Client: The target is Transport and Golgi organisation 2 from Flavobacteriia.

Target sequence: MCILSIFIQTNGDFILTQNRDESIYRPTSPNVETREFFGRKITGPVDLNSGGTWIYYTDKYTVCVLNGGYENHSHRPPYRMSRGLVILELLKFASMDEFISEINLDGIEPFTMLMIDLKSNQKQILVWDGKQKFVENLNDEKLIVRSSSTLYNASEKLFHKEKFEELEFINYEEIYKIHQKLAMPKNEKYPIVQSTSITQIIYSGKVTNLKFCPIQI

Starting minibinder: LILEERVREIIRRRGLSPSEREQLERAIERQDARRAARLAMRFGLTAEEVAIFLVYIVDTDEAALLWRELQEADPGGGYFARNSAASSQ

Here is the predicted structure of the unmutated complex.
């Protein structure tokens, strides 16, 4: 449940930034951790409740998930597995293409998953709408903004995108400032939810850096 | 892990009858978040405790929408006005 942006440079360098919108009652580890899943090391923040994550990198991939597909969905619990665990299933497969074709998403709540292969520079968005997989290939696009369809309507999603289009200079600091301005505060529309953190993954010179920034009220 | 412990502690300390406890636990086991929330409200749990149950049972986007549904269905705001830890935050 998030707003994400990714700025992609022609040399394959990128800046991925994500707001996590979450319940104030759900615990999050204060620390980014390197953990092992399916024989591979991941680095990312930790959802203490599920043991999963919503954004991570490996030596091969950078991955991020948003709740929801293209549109708001009907909730039909129970779901088989949390979406923060589903994105880790990528590591069981030899490639992003194999993951997309082979993963069984029956009984999984709709989501939007950004994944990047660091060696090939292949960048894909998998959208699961609860019935079908849709794949978007990110070619030559410089700036992409996606907002979760579960808590943000079409007008709000357009507003988010327009804020990034106002940028005169695109760097990690200016992107971060926009994500701070778009952070969901304590609010009456969804009183048990607010933006709890902003995470940046910066890939430059074949080196990945992650900044996890809790939002204090 | 931490939410599960909070849920168990809430149920333990609330002094629910055996029937009330069974109904609430069954709704949680079936992941019936709407029913679990309505039972918790009927049994006198606070709005904060209801929110904890919702977030434990379903993901946060569904919990947020269901919370809003419960608020909108609350006649005159009586329950949420009296029991709302979330609205006082």
């Amino acid at each position: 449940m998030c707003i994400l942006s990714i700025f992609i440079q022609t040399n394959g360098d990128f800046i991925l930034t994500q707001n996590r919108d979450e319940s104030i009652y759900r615990p999050t580890s204060p620390n980014v951790e390197t953990r092992e899943f399916f024989g591979r090391k991941i680095t990312g923040p930790v959802d203490l409740n599920s043991g999963g994550t919503w954004i991570y990198y490996t030596d091969k991939y950078t991955v991020c998930v948003l709740n929801g597909g293209y549109e708001n969905h009907s909730h039909r619990p129970p779901y088989r597995m949390s979406r923060g665990l589903v994105i880790l299933e990528l590591l069981k497969f030899a490639s992003m293409d194999e993951f997309i074709s082979e993963i069984n998403l029956d009984g999984i709540e709709p989501f939007t998953m950004l994944m990047i292969d660091l060696k090939s520079n292949q960048k894909q968005i998998l959208v699961w709408d609860g019935k079908q997989k849709f794949v978007e290939n990110l070619n030559d696009e410089k700036l992409i903004v996606r907002s979760s369809s579960t808590l943000y309507n079409a007008s709000e999603k357009l507003f988010h995108k327009e804020k990034f289009e106002e940028l005169e200079f695109i760097n990690y600091e200016e992107i971060y400032k926009i994500h701070q301005k778009l952070a969901m505060p304590k609010n009456e529309k969804y009183p048990i939810v607010q933006s709890t953190s902003i995470t940046q993954i910066i890939y430059s010179g074949k080196v990945t850096n992650l900044k996890f920034c809790p939002i204090q009220i | 892990l931490i939410l599960e412990e909070r849920v168990r502690e809430i149920i333990r300390r609330r002094g629910l009858s055996p029937s009330e406890r069974e109904q609430l636990e069954r709704a949680i086991e079936r992941q019936d978040a709407r029913r679990a929330a309505r039972l918790a409200m009927r049994f006198g749990l606070t709005a904060e405790e209801v929110a904890i149950f919702l977030v434990y049972i379903v993901d946060t986007d569904e919990a947020a929408l269901l919370w809003r549904e419960l608020q909108e269905a609350d006649p005159g705001g009586g329950y949420f006005a009296r029991n709302s830890a979330a609205s006082s935050q």

Consultant: All structures and outcomes here are predictions, with no binding measurements behind them.

Client: What does E48K+D61L+E62Y do to the binder?

Consultant: Binder E48 rests on target Y25, and E62 on target H75 and P77. D61 touches target M1, N67 and T150 and forms a salt bridge with R83, though it lies near the like-charged E109. The mutant is expected to reduce affinity, so the starting design remains the current lead. No reliable bound arrangement emerges. Replacing three acids may upset the charge balance, but their effects cannot be separated.

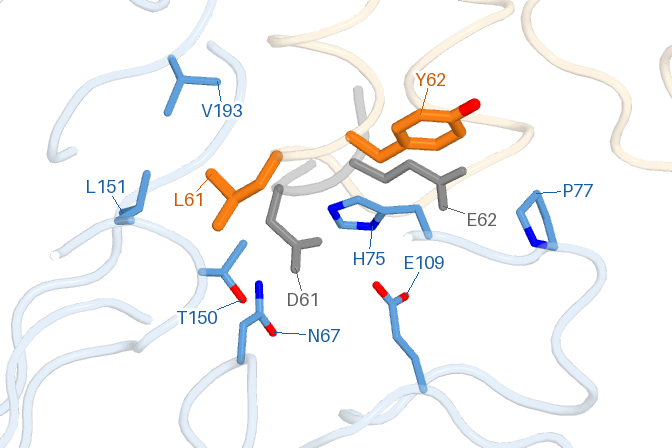
D61L and E62Y near target N67, H75, P77 and T150, with old side chains gray, new ones orange and target residues blue. Dashes in these pictures mark polar contacts in a single prediction; the text counts only contacts that most of the models share.

Client: What about E20Q+V55L+D59S?

Consultant: E20 has no lasting target contact, and V55 touches target S23. D59 pairs with target R83 but sits near the acidic E22 and E109. This combination is expected to enhance affinity and becomes the current lead. Q20 stays off the interface, L55 reaches target Y25 as well, and S59 gives up the salt bridge for a hydrogen bond to E109. Less charge repulsion and fuller packing are plausible reasons.

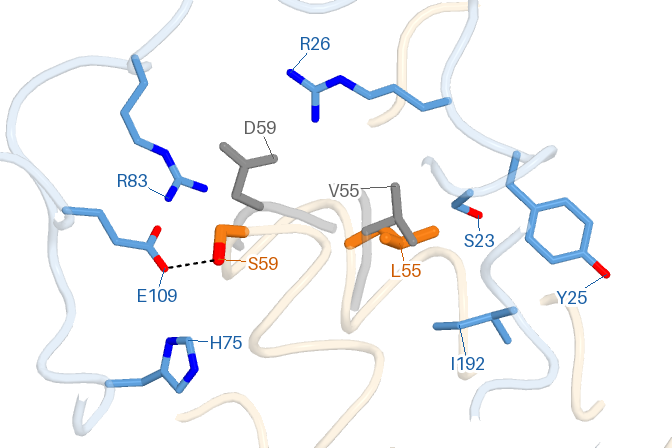
D59S and V55L with target S23, Y25, R83 and E109.

Client: And Q31Y+L55V+W67Y?

Consultant: Q31 lies against target P78, L55 against target S23 and Y25, and W67 against target P191 and I192. Predicted affinity is essentially unchanged, and the current lead stays. Both tyrosines keep the old contacts, while valine loses Y25. Tolerating that reversal hints that D59S mattered more than V55L in the previous gain.

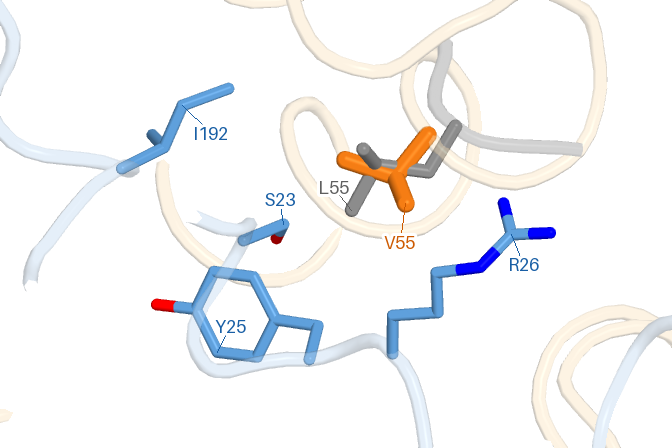
L55V beside target S23, Y25 and I192.

Client: How does I2T+R6Q fare?

Consultant: In the current lead, I2 contacts target N49, and R6, in the first helix, only grazes target Y25. The pair is expected to enhance affinity, so both are carried forward. T2 retains N49, Q6 hydrogen-bonds to the Y25 backbone, and binder L3 gains packing on target Y25 and R26. The new bond may help seat this end of the binder.

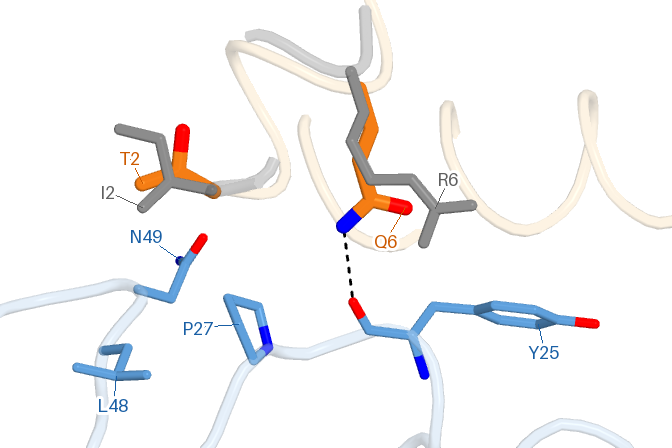
I2T and R6Q near target Y25, P27, L48 and N49.

Client: What happens with T2H+A64Y+W67M?

Consultant: T2 touches target N49. In the fifth helix, A64 meets target Y190, and W67 meets P191 and I192. A large reduction in affinity is expected, so these are dropped. The binder shifts: H2 loses contact, Y64 meets target L151 and V193, M67 meets Y190 and I192, and binder L3 loses its backbone hydrogen bond to N49. Tyrosine may be too bulky for the alanine's place.

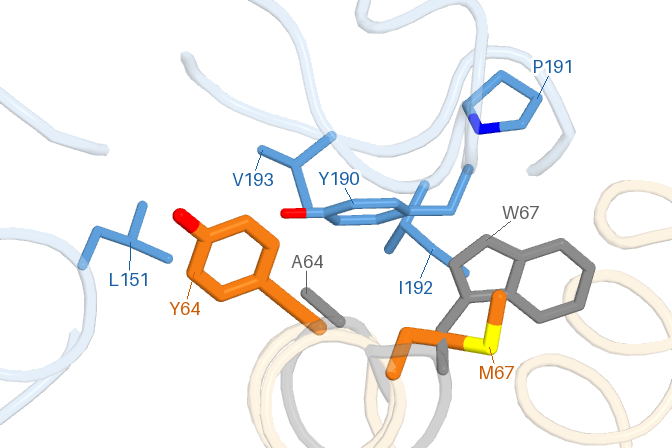
A64Y and W67M among target L151, Y190, P191, I192 and V193.

Client: What would E48I+S59K do?

Consultant: E48 packs against target Y25, and S59 hydrogen-bonds to target E109. The mutant is expected to reduce affinity sharply and is set aside, with no dependable binding geometry. Lysine might seem a natural partner for E109, but target R83 is also nearby and could repel it. Losing E48 may contribute too.

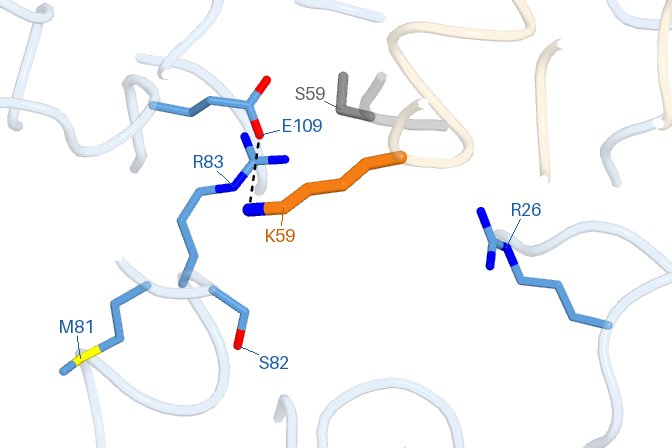
S59K near target R26, R83 and E109.

Client: Suppose we take Q31L+E48L+L55Q.

Consultant: Q31 contacts target P78, E48 contacts target Y25, and L55 spans target S23, Y25 and I192. Here a steep reduction in affinity is expected, and the current lead holds. Both new leucines keep the old partners, while Q55 hydrogen-bonds to S23 but loses Y25. That bond may not repay the cost of putting an amide in a largely nonpolar spot, and E48 is again a suspect.

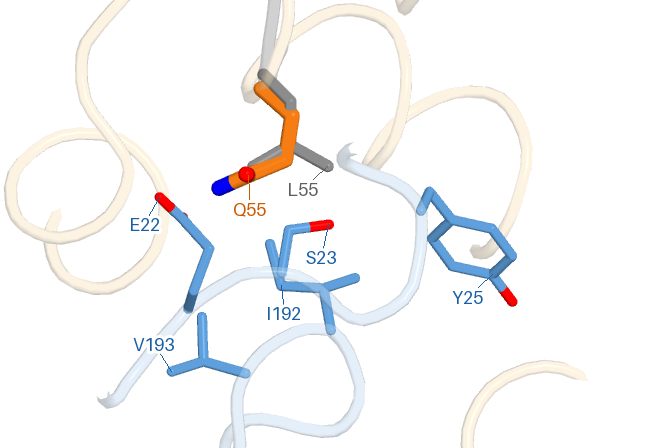
L55Q with target S23, Y25 and I192.

Client: Does L1M+R68Q make a difference?

Consultant: L1 only brushes target P27, and R68 is now just as loosely on target K189. No real change in affinity is expected, so neither is kept. M1 of the binder still skims P27, and Q68 skims K189 and target Y190. Such glancing contacts probably contribute little.

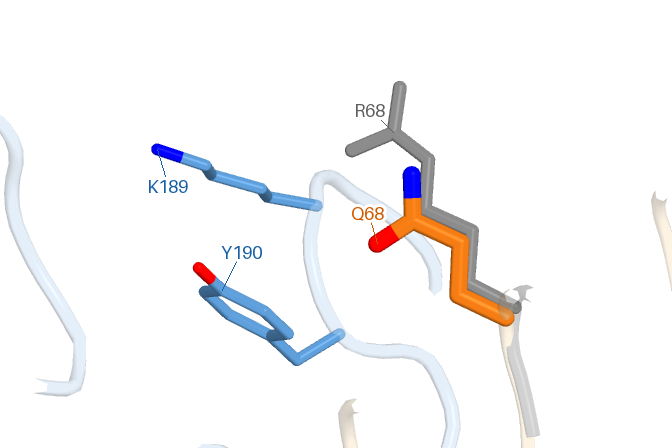
R68Q beside target K189 and Y190.

Client: And Q31G+W67F+Q71R?

Consultant: Q31 sits on target P78, W67 covers target P191 and I192, and Q71 hardly reaches P191. Affinity is expected to stay about level, leaving the current lead in place. G31 loses its contact, F67 keeps both partners, and R71 forms a salt bridge with target E188. Either these peripheral contacts are worth little, or the gain and loss cancel.

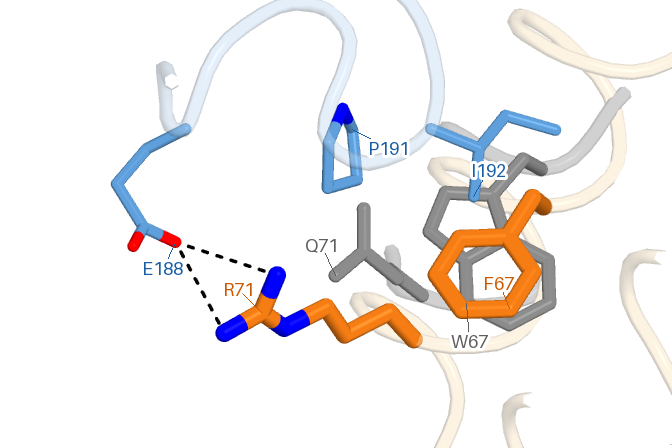
W67F and Q71R with target E188, P191 and I192.

Client: What is the prediction for E48F+A86T?

Consultant: E48 leans on target Y25, while A86, in the terminal loop, has no stable partner. The pair is expected to reduce affinity greatly and is discarded. F48 still meets Y25, T86 gains nothing, and binder L3 loses target Y25 and R26. Ring-on-ring packing is evidently not enough. The glutamate's charge may matter, though the contacts do not show how.

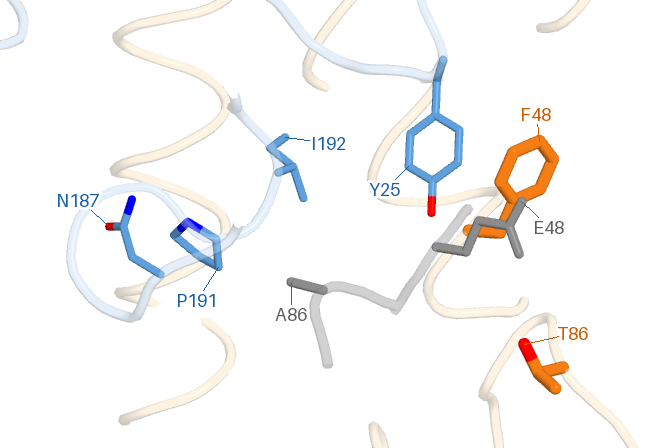
E48F and A86T near target Y25, N187, P191 and I192.

Client: How about T2I+W67F?

Consultant: T2 rests on target N49, and W67 on target P191 and I192. Together they are expected to reduce affinity, so the current lead stands. F67 keeps its contacts, but I2 moves to target P27 and L48, and binder Q6 loses its hydrogen bond to target Y25. Since W67F was tolerated earlier, T2I is the likelier cause, perhaps by drawing the N-terminus out of position.

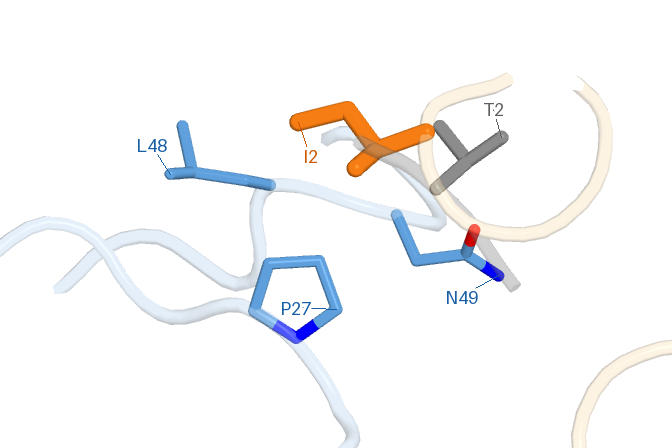
T2I with target P27, L48 and N49.

Client: What follows from Q31H+Q71K?

Consultant: Q31 contacts target P78, and Q71 grazes target P191. The mutant is expected to leave affinity much as it is, and it is not adopted. H31 keeps P78, while K71 has no persistent partner. Both positions look permissive.

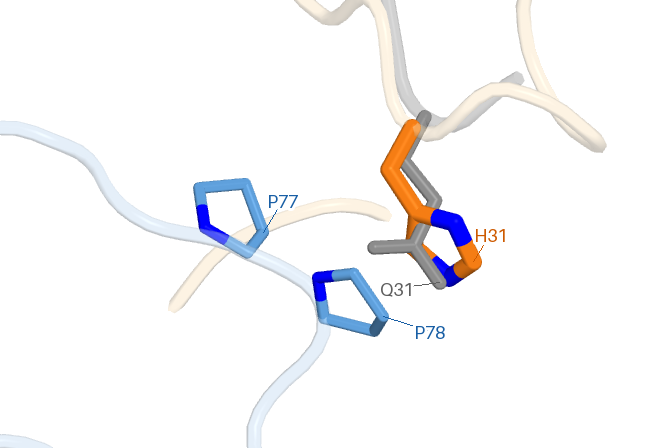
Q31H beside target P77 and P78.

Client: What about E48D+D61A+E62D?

Consultant: E48 touches target Y25. D61 now hydrogen-bonds to target N67 and T150, and E62 to the backbone of target H75. These mutations are expected to reduce affinity and are left behind. D48 gains a hydrogen bond to Y25, but A61 only skims target T150 and L151, D62 touches H75 without its bond, and binder S59 loses its bond to target E109. The shorter side chains probably unravel this polar network.

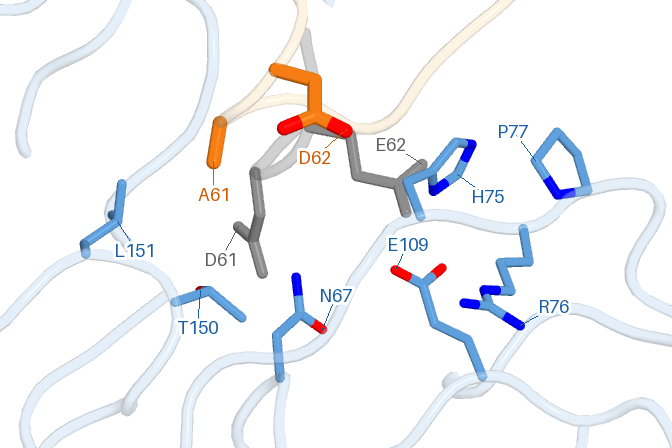
D61A and E62D near target N67, H75, E109 and T150.

Client: And D61P+A63S+L65G?

Consultant: All lie in the fifth helix. D61 bonds to target N67 and T150, A63 brushes target I192, and L65 packs against target Y190. Affinity is expected to fall heavily, with no trustworthy complex predicted, so the current lead continues. Proline cannot make the aspartate's hydrogen bonds, and glycine both removes packing and tends to loosen helices, so several causes are plausible.

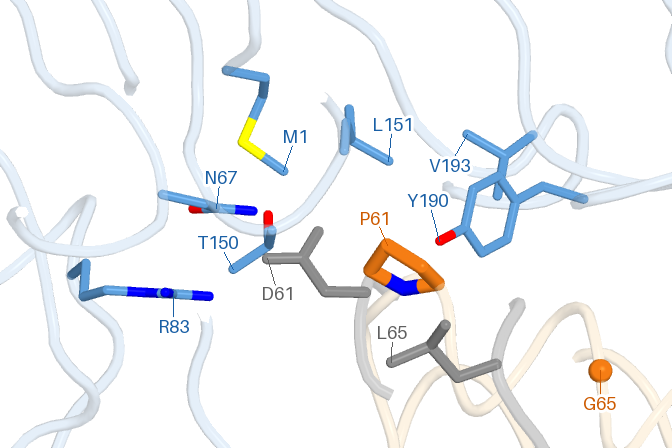
D61P and L65G near target N67, T150, L151 and Y190.

Client: What does L55I+R68A do?

Consultant: L55 contacts target S23, Y25 and I192, and R68 lightly meets target K189. Little change in affinity is expected, and the current lead is retained. I55 loses Y25 but keeps the other two, and A68 still grazes K189. With valine also tolerated, position 55 seems to need aliphatic character more than an exact shape.

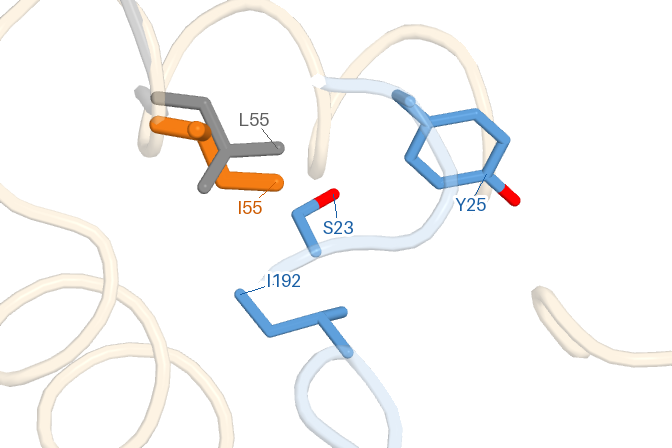
L55I with target S23, Y25 and I192.

Client: How does A51M+I52A+Q71M compare?

Consultant: In the fourth helix, A51 skims target Y25 and I192, and I52 packs against Y25. Q71 grazes target P191. The mutant is expected to reduce affinity, so it goes no further. M51 reaches target Y190, P191 and I192, A52 leaves Y25, and M71 makes no lasting contact. The binder shifts, and its L3 loses target R26 and N49. Moving bulk from position 52 to 51 may tip it away from those anchors.

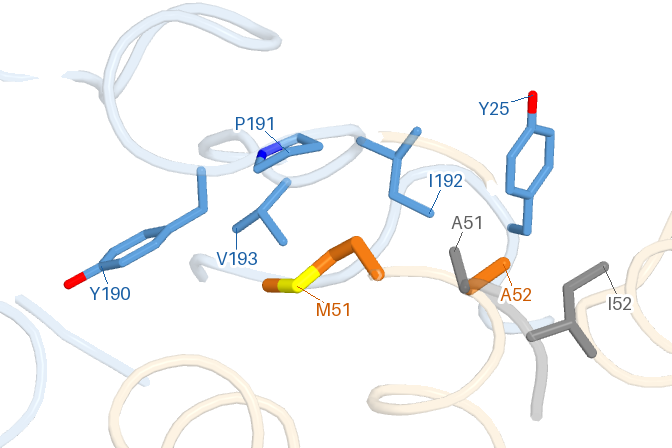
A51M and I52A among target Y25, Y190, P191 and I192.

Client: What would Q6L+D61N+R68E bring?

Consultant: Q6 hydrogen-bonds to the backbone of target Y25, D61 bonds to target N67 and T150, and R68 brushes target K189. A major reduction in affinity is expected, and none is carried forward. L6 only grazes target P27, N61 only grazes target T150, L151 and Y190, and E68 forms no salt bridge with K189. Losing hydrogen bonds at two separate sites is the likely reason. Even the similarly sized asparagine fails to reproduce the aspartate's bonds here.

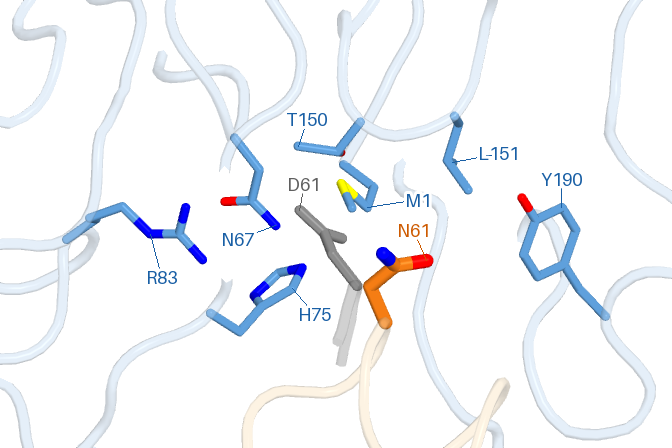
D61N near target M1, N67, R83 and T150.

Client: And I11L+W67F+A85L?

Consultant: Neither I11 nor A85 has a steady partner, while W67 lies on target P191 and I192. This mutant is expected to enhance affinity and becomes the current lead. L11 stays off the interface, F67 keeps both contacts, and L85 joins it on P191. Binder R68 also settles against target K189 and Y190. W67F brought no gain in earlier combinations, so the added nonpolar packing from L85 is a plausible cause, although I11L could act indirectly.

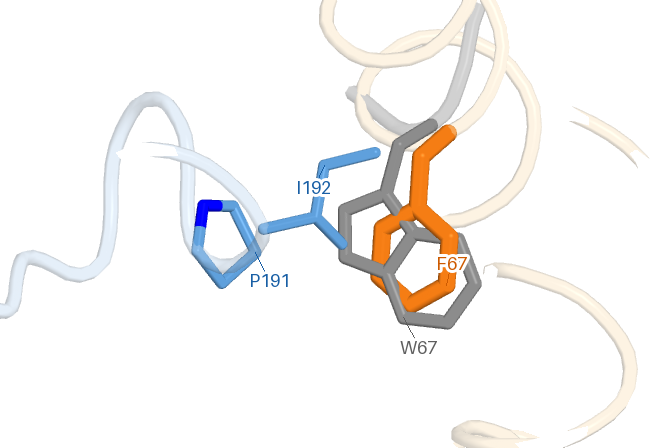
W67F against target P191 and I192.

Client: Which design is best overall?

Consultant: That one, carrying I2T+R6Q+I11L+E20Q+V55L+D59S+W67F+A85L. It is expected to enhance affinity greatly over the starting design, and its interface is predicted with confidence.

Final sequence: LTLEEQVREILRRRGLSPSQREQLERAIERQDARRAARLAMRFGLTAEEVAIFLLYIVSTDEAALLFRELQEADPGGGYFARNSLASSQ

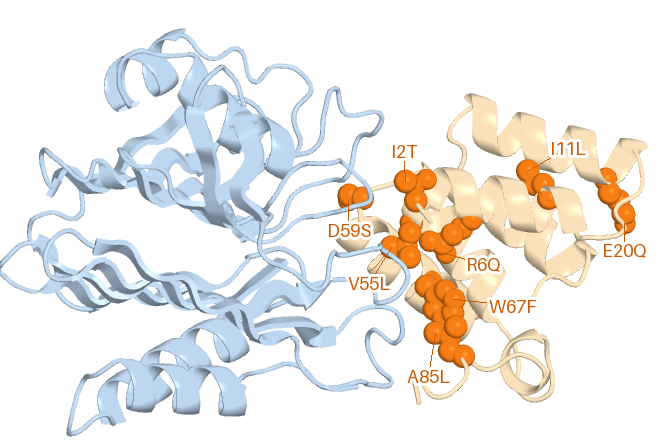
The final complex, with the target pale blue, the binder pale orange and side chains that differ from the start as orange spheres.

Client: What does this target want from a binder?

Consultant: The predictions favor three connected patches, although grouped mutations make each single preference an inference.

Around target Y25, R26 and N49, they favor binder T2 and L3 for packing and Q6 for a hydrogen bond to the Y25 backbone. The fourth helix covers Y25 with a small A51, a larger I52 and an aliphatic residue at 55. E48 is worth keeping, since every mutant replacing it has lower predicted affinity.

In the polar patch, they favor a small, neutral S59 facing target E109, T60 bonding to target E22, D61 bonding to target N67 and T150, and E62 against target H75 and P77.

Along target Y190, P191 and I192, they favor nonpolar cover from a small A64, leucines at 65 and 85, and an aromatic ring at 67. Binder positions 1, 31, 68 and 71 appear more forgiving.

The predictions argue against a charge at 59, added bulk at 51 or 64, an amide at 55, replacing D61, and proline or glycine in the fifth helix. New contacts do not appear to pay when they displace the existing hydrogen bonds.